# Tuning a minibinder against a PDZ domain of human multiple PDZ domain protein

The target is one PDZ domain from human multiple PDZ domain protein, a scaffold that organizes partners at cell junctions.

Target sequence: TINIAKGNSSLGMTVSANKDGLGMIVRSIIHGGAISRDGRIAIGDCILSINEESTISVTNAQARAMLRRHSLIGPDIKITYV

The site runs across the target's strand residues T14 to S16 and R27 to I29. On one side, loops supply S10, G12, I30 and H31; on the other, a helix presents N60, R64 and R68. The starting design, an 87-residue minibinder, met this surface with its first helix and fourth strand.

Starting design: SKMKIRKIYYPDPDNPNNKVILDFTISEDGDTLKIKLDVYETKGGVTQKVAPATFDIDLNGKSLLEEIKDVIEQAKDIVEFLLGRLQ

This is the structural model for those sequences.
């Protein structure tokens, strides 16, 4: 689990729902975005929770909506990944 | 064979030194549709690759159309992020 300081911007990454229903897979990381600047998350990593909200069984649309909602809350975001 | 598609987005059409370039490379490898997304940002006339992504989609899978839609939505999200920070 890590905390990422995103400030007032979005995270600068995109994800897809994992096909086996276990989390969501990092598909791209935008250079210069918060995820890129932090450097710990890489393409292909599996996101298991965001601000302690589970990513289990989300669809692609739900995964994108989850990222959007949590990007609007506060300057920090807590991400659990593997 | 490969299909290549390029789309260019200008946050200000009167300032061509700031733009987002979206390159799709689409190919078929057996039963797999391969989509390579190369995204470039030009800021002040200087271009760099900023958000590469690749997608392998099973042509025989029941989720083919949903996966293609996901690629388009992710490309849209990346372009929107970049256009926002160029403004």
């Amino acid at each position: 689990t890590i905390n990422i300081a995103k400030g007032n911007s979005s995270l600068g990454m995109t994800v897809s729902a994992n096909k086996d229903g276990l989390g969501m897979i990092v598909r791209s990381i935008i250079h210069g975005g918060a995820i890129s600047r932090d450097g710990r998350i890489a393409i292909g990593d599996c996101i298991l929770s965001i601000n302690e909200e589970s990513t289990i069984s989300v669809t692609n649309a739900q995964a994108r909506a989850m990222l959007r909602r949590h990007s609007l809350i506060g300057p920090d975001i807590k991400i659990t990944y593997v | 064979s490969k299909m290549k598609i390029r789309k260019i987005y200008y946050p200000d059409p009167d300032n061509p030194n700031n733009k987002v370039i979206l390159d799709f490379t689409i190919s078929e490898d057996g039963d797999t549709l391969k989509i390579k997304l190369d995204v470039y940002e030009t800021k002040g006339g200087v271009t760099q690759k900023v958000a590469p992504a690749t997608f392998d989609i099973d042509l025989n899978g029941k989720s083919l159309l949903e996966e293609i839609k996901d690629v388009i939505e992710q490309a849209k999200d990346i372009v929107e992020f970049l256009l926002g920070r160029l403004q």

All structures and effects described here come from a prediction model, not from measurement, and may not reflect real binding. Each step was made on, and compared with, the best design up to that point, called the parent.

## 1. L82F

Within the binder, the L82F change was predicted to decrease affinity sharply. L82, on the helix, had packed against target I30, and with phenylalanine there the complex could not be modelled with confidence. The rigid ring may be too bulky for the space that leucine filled. The parent was kept.

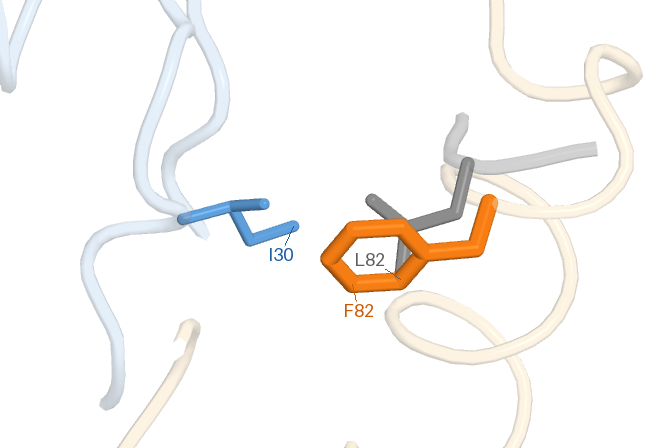
L82F beside target I30, with the old side chain in gray, the new one in orange and target residues in blue. In every panel, a dashed line is a polar contact in that particular model; the description keeps to bonds found in a majority of the models.

## 2. P52Y

The P52Y variant's predicted grip on the target was tighter than before. On the binder's strand, proline had only grazed target R27, S28 and I43, whereas tyrosine packed against I43. Binder T54 also gained a backbone hydrogen bond to R27, although binder Q74 and I78 stopped packing on target T14. Either the new ring or the removal of proline, which fits poorly in strands, could explain the gain. This variant became the parent.

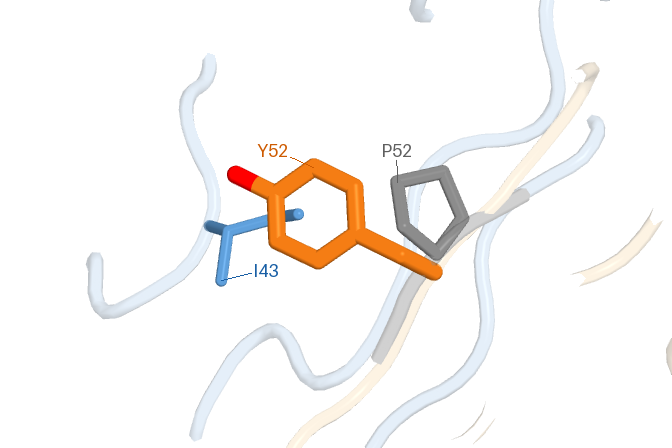
P52Y with target I43.

## 3. F55Q

Once F55Q was made, the modelled interaction was severely undermined. F55, on the same strand, had lain against target R27, and the variant had no reliable placement. An aromatic face suits arginine's long side chain and flat, charged tip, and a flexible amide is probably a poor substitute. The change was dropped.

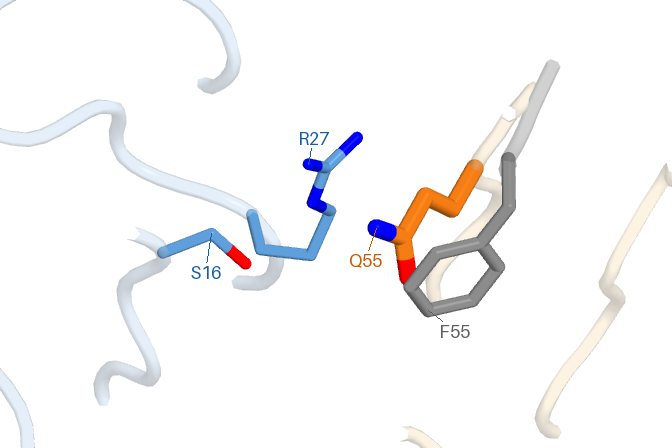
F55Q near target S16 and R27, with the variant laid onto the parent's pose.

## 4. V50I/F55R/F81Y/R85Q

With V50I/F55R/F81Y/R85Q, predicted binding deteriorated greatly, and no trustworthy complex emerged. Binder V50 had packed on target H31 and paired with its backbone, to which binder R85 also hydrogen-bonded. Binder F81 had covered target S10, G12 and I30. F55R would set a positive charge beside target R27, a plausible problem, but the changes cannot be judged separately. None was kept.

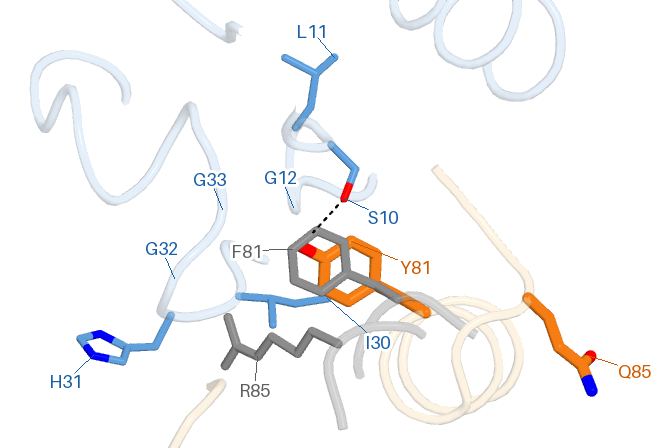
F81Y and R85Q near target S10 to G12 and I30 to G33.

## 5. E67Y

The computed effect of E67Y on binding was unfavorable. E67, on the binder's helix, had formed a salt bridge with target K19, which tyrosine hardly reached. The ring apparently offered nothing to replace the charge pairing, and the parent stood.

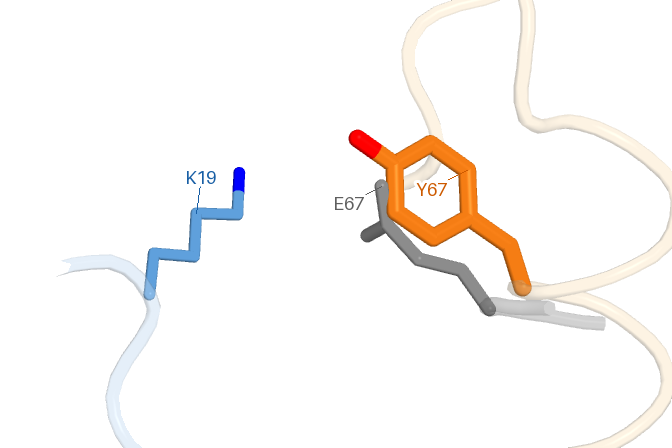
E67Y with target K19.

## 6. F81L

The F81L change greatly decreased the binder's predicted affinity. Leucine still packed on target I30 but lost S10 and G12. Binder I78 picked up target S28, while binder V50 stopped packing on H31. Glycine has no side chain, so G12 leaves exposed backbone that a broad, flat ring probably covers better than leucine can. F81 was retained.

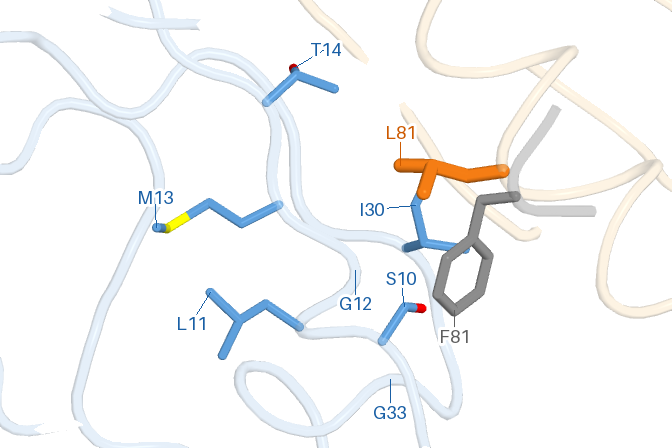
F81L among target S10 to T14, I30 and G33.

## 7. A53P/D70A/Q74L/D77A

The A53P/D70A/Q74L/D77A variant was predicted to hold the target far more loosely. Its position on the target was uncertain, so only the old contacts can be read. On the helix, D70 had hydrogen-bonded to target S16, Q74 to T14, S16 and the V15 backbone, and D77 had paired with R64 and R68. Nonpolar side chains cannot do these jobs, and proline may also have distorted the strand where A53 skirted target R27 and S28. No single culprit could be identified, and the set was discarded.

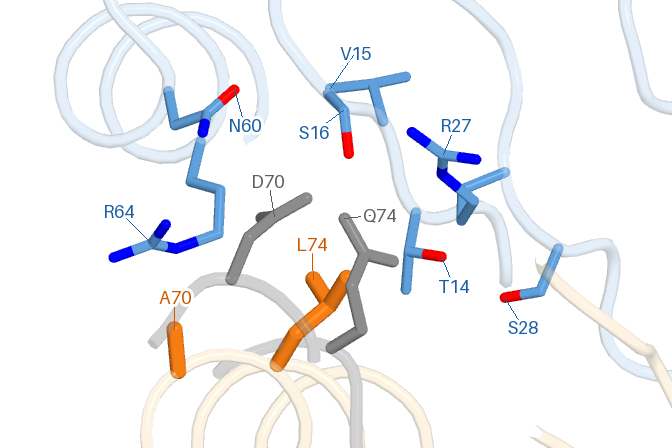
Q74L and D70A near target T14 to S16, R27, N60 and R64, with the variant laid onto the parent's pose.

## 8. D70S

With D70S in place, the predicted interaction was strengthened. Serine kept the packing against target N60 but gave up aspartate's hydrogen bond to S16. Binder Q74 and I78 regained their packing on target T14, and the backbone bond from binder T54 to R27 disappeared. A smaller, uncharged residue may let the helix settle more comfortably against the target's strand, outweighing the lost hydrogen bonds. This became the parent.

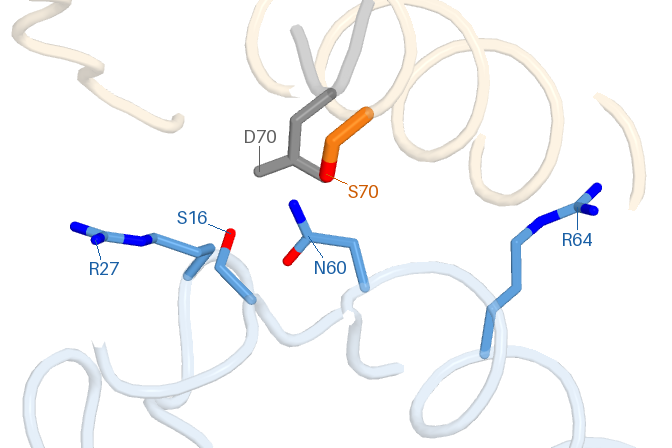
D70S with target S16, R27, N60 and R64.

## 9. E73D/E80D/F81R/R85E

Modelled binding fell far below the parent's with E73D/E80D/F81R/R85E, which yielded no dependable complex. Binder E73 had packed on target R64, and E80 by now formed a salt bridge with R68; aspartates would have less reach. The other changes put a charge in place of the F81 ring and reversed the charge facing the H31 backbone. Step 6 makes F81R a suspect, but it was not isolated. The parent was unchanged.

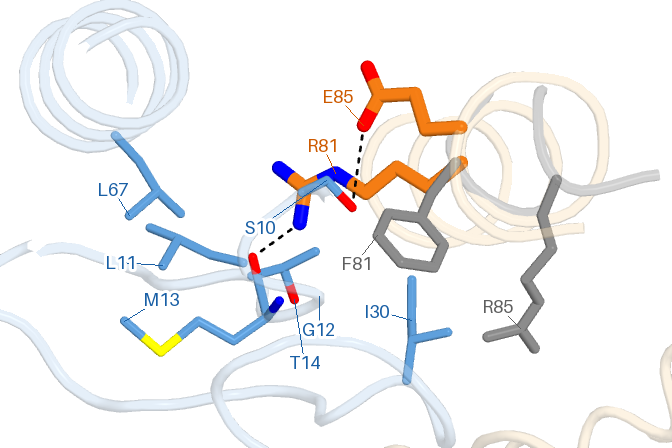
F81R and R85E near target S10 to T14, I30 and L67.

## 10. P16K/Y52E/E66D/K76E

Together, P16K/Y52E/E66D/K76E had a favorable effect on predicted binding. On the binder's helix, D66 hydrogen-bonded to target N60, which E66 had only brushed, and E73 formed a salt bridge with R64. Strand residue E52 lost the tyrosine's packing on target I43, so that contact was dispensable in this combination. Binder positions 16, in a loop, and 76, on the helix, made no lasting target contact before or after. The added negative charge may suit this arginine-rich site, but the credit belongs to the set, which was carried forward whole.

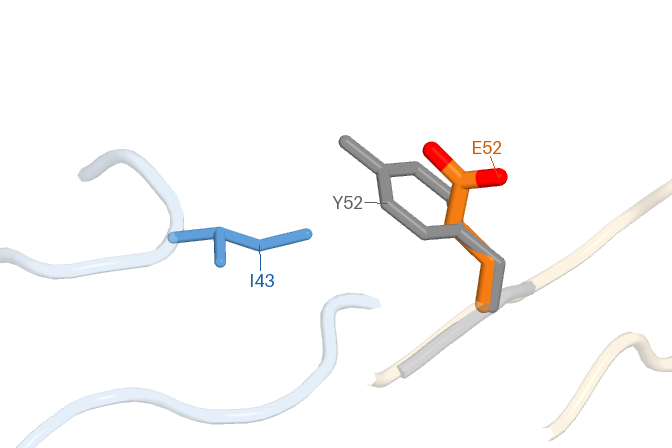
Y52E with target I43.

## 11. D66E/E67K/E73Q/D77Q

The D66E/E67K/E73Q/D77Q changes cut the binder's predicted affinity drastically, leaving its placement unresolved. They lengthened the side chain bonded to target N60 and neutralized the acids paired with R64 and R68. They also put lysine near target K19, which binder E67 now touched only lightly. Lost charge complementarity is a likely explanation, though the individual costs are unknown. The set was rejected.

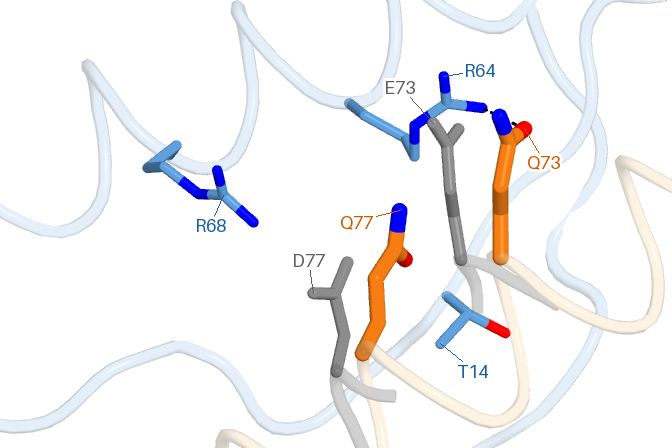
D77Q and E73Q with target T14, R64 and R68.

## 12. D77E

The D77E variant's computed hold on the target was looser than the parent's. Aspartate had formed salt bridges with target R64 and R68. Glutamate paired with and packed on R64 but lost R68, and binder E73 lost its own bridge to R64. Since the charge was the same, the shorter side chain probably sits better between the arginines. D77 stayed.

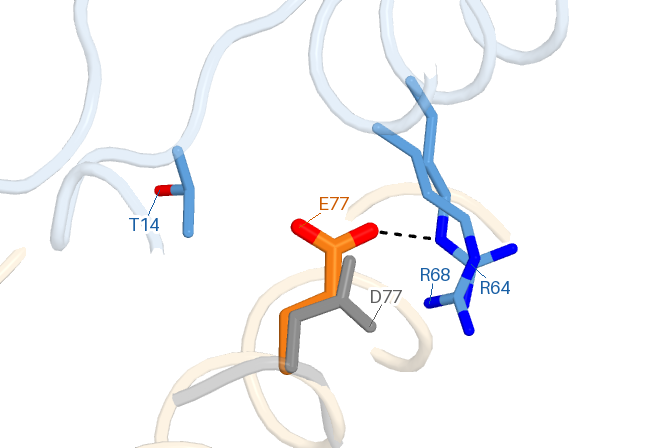
D77E with target T14, R64 and R68.

## 13. Q74H

Once Q74H was introduced, the predicted interaction was badly weakened. Histidine still packed on target T14 and R27 and bonded to the V15 backbone, but lost the hydrogen bonds to T14 and S16. Binder D66 and S70 let go of N60, and I78 of T14. New contacts from binder T54 to the R27 backbone and from F81 to G33 did not compensate. Glutamine's flexible amide, both donor and acceptor, seems to fit this polar strand better than a rigid ring. Q74 was kept.

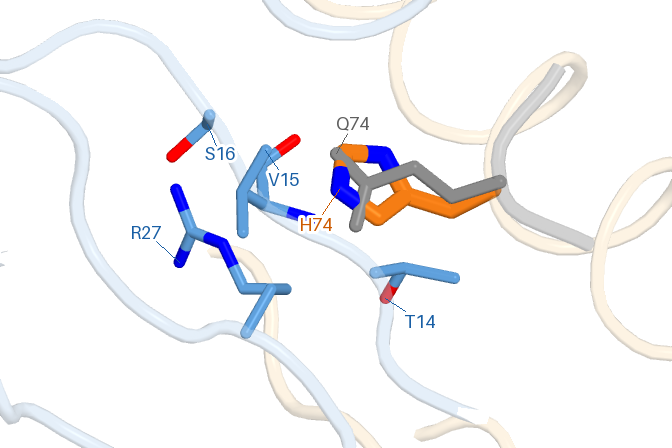
Q74H against target T14, V15, S16 and R27.

## 14. E73N

With E73N, predicted binding held about steady. Asparagine still packed against target R64 but could not form the salt bridge. That bridge seems to add little, perhaps because binder D77 already pairs with R64. By inference, the cost in step 12 may have come more from losing R68. With no clear gain, the parent remained.

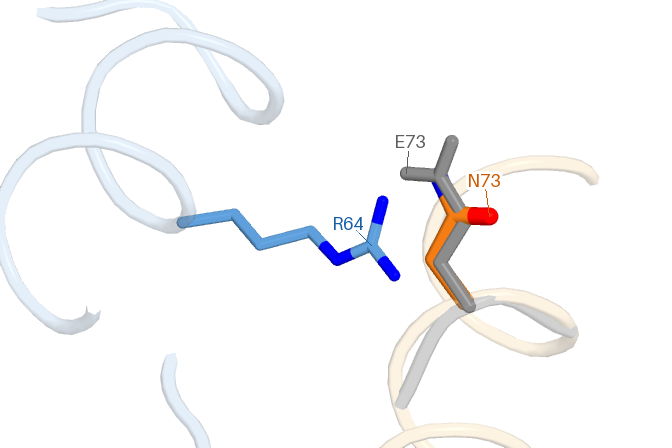
E73N with target R64.

## 15. F81I

The modelled effect of F81I on binding was strongly unfavorable. Like leucine, isoleucine kept target I30 and lost S10 and G12. Farther along the helix, D66 and S70 lost target N60, and Q74 stopped packing on T14. Both aliphatic replacements suggest that hydrophobicity alone is not enough here, and that the ring helps seat the whole helix. The change was not adopted.

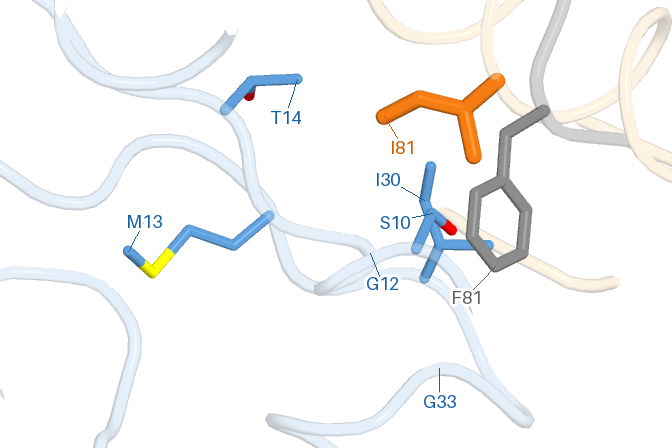
F81I among target S10, G12 to T14, I30 and G33.

## 16. S70T/D77G/F81Y/L82V

Within the binder, S70T/D77G/F81Y/L82V lowered predicted affinity steeply, and no convincing complex was obtained. The changes added bulk beside target N60, removed the acid between R64 and R68, put a hydroxyl on the ring over G12 and shortened a side chain against I30. Glycine may also have destabilized the helix. As in step 4, F81Y came with other changes, so its own effect is unknown. The parent was kept.

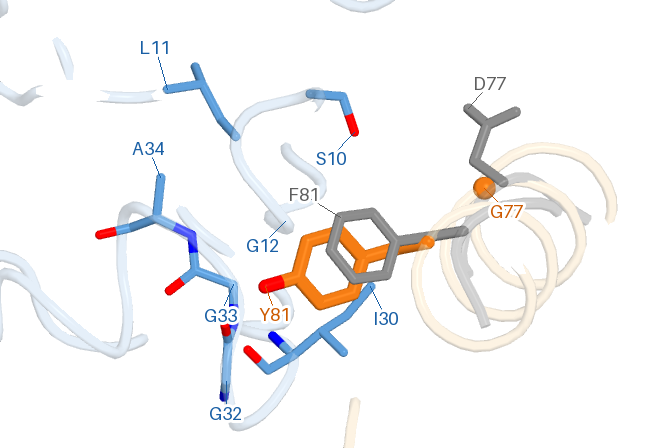
F81Y and D77G near target S10 to G12, I30 and G32 to A34, with the variant laid onto the parent's pose.

## 17. R85S

The R85S variant was predicted to grip the target less tightly. Arginine had reached from the binder's helix to the backbone of target H31, whereas serine made no persistent contact, presumably being too short. Binder F81 gained packing on target G33, but that did not make up the difference. R85 was retained.

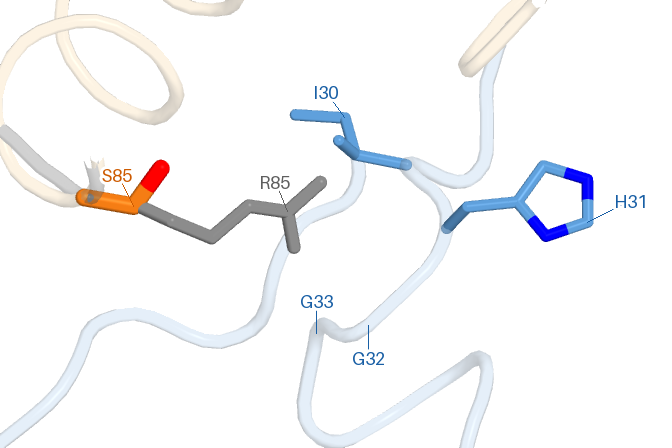
R85S with target I30 to G33.

## What this target wants from a binder

The best design came from step 10 and differed from the start by P16K/P52E/E66D/D70S/K76E. Its interface was modelled with confidence, and its predicted binding was far better than the starting design's.

Final design: SKMKIRKIYYPDPDNKNNKVILDFTISEDGDTLKIKLDVYETKGGVTQKVAEATFDIDLNGKSLLDEIKSVIEQAEDIVEFLLGRLQ

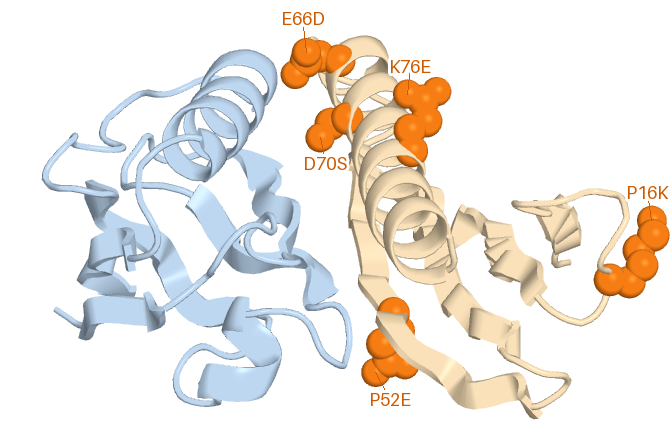
The final complex, with the target in pale blue, the binder in pale orange and the side chains that differ from the start as orange spheres.

The predictions favor a nonpolar cluster around target I30, formed by binder A51, I78, F81 and L82. Position 81 did best with phenylalanine, which also covered S10 and G12, and position 82 with leucine. Target H31 was held by binder V50 and by a long hydrogen-bond donor, R85. Target R27 favored the aromatic face of binder F55.

Over target T14 to S16, the models favor glutamine at binder position 74 and a small serine at 70. Against R64 and R68 they favor acids, especially the short D77. Binder E80 also paired with R68 and D66 bonded to N60, though neither was tested alone. Position 73 tolerated a neutral amide, and position 52 did not need an aromatic ring in the final combination.

The predictions argue against aliphatic residues at binder position 81, phenylalanine at 82, glutamine at 55, histidine at 74, glutamate at 77 and serine at 85. Tyrosine at 67 was also unfavorable while E67 paired with target K19. Every combination that removed the acid at 77 or replaced F81 was predicted to bind far worse, although none isolated the cause.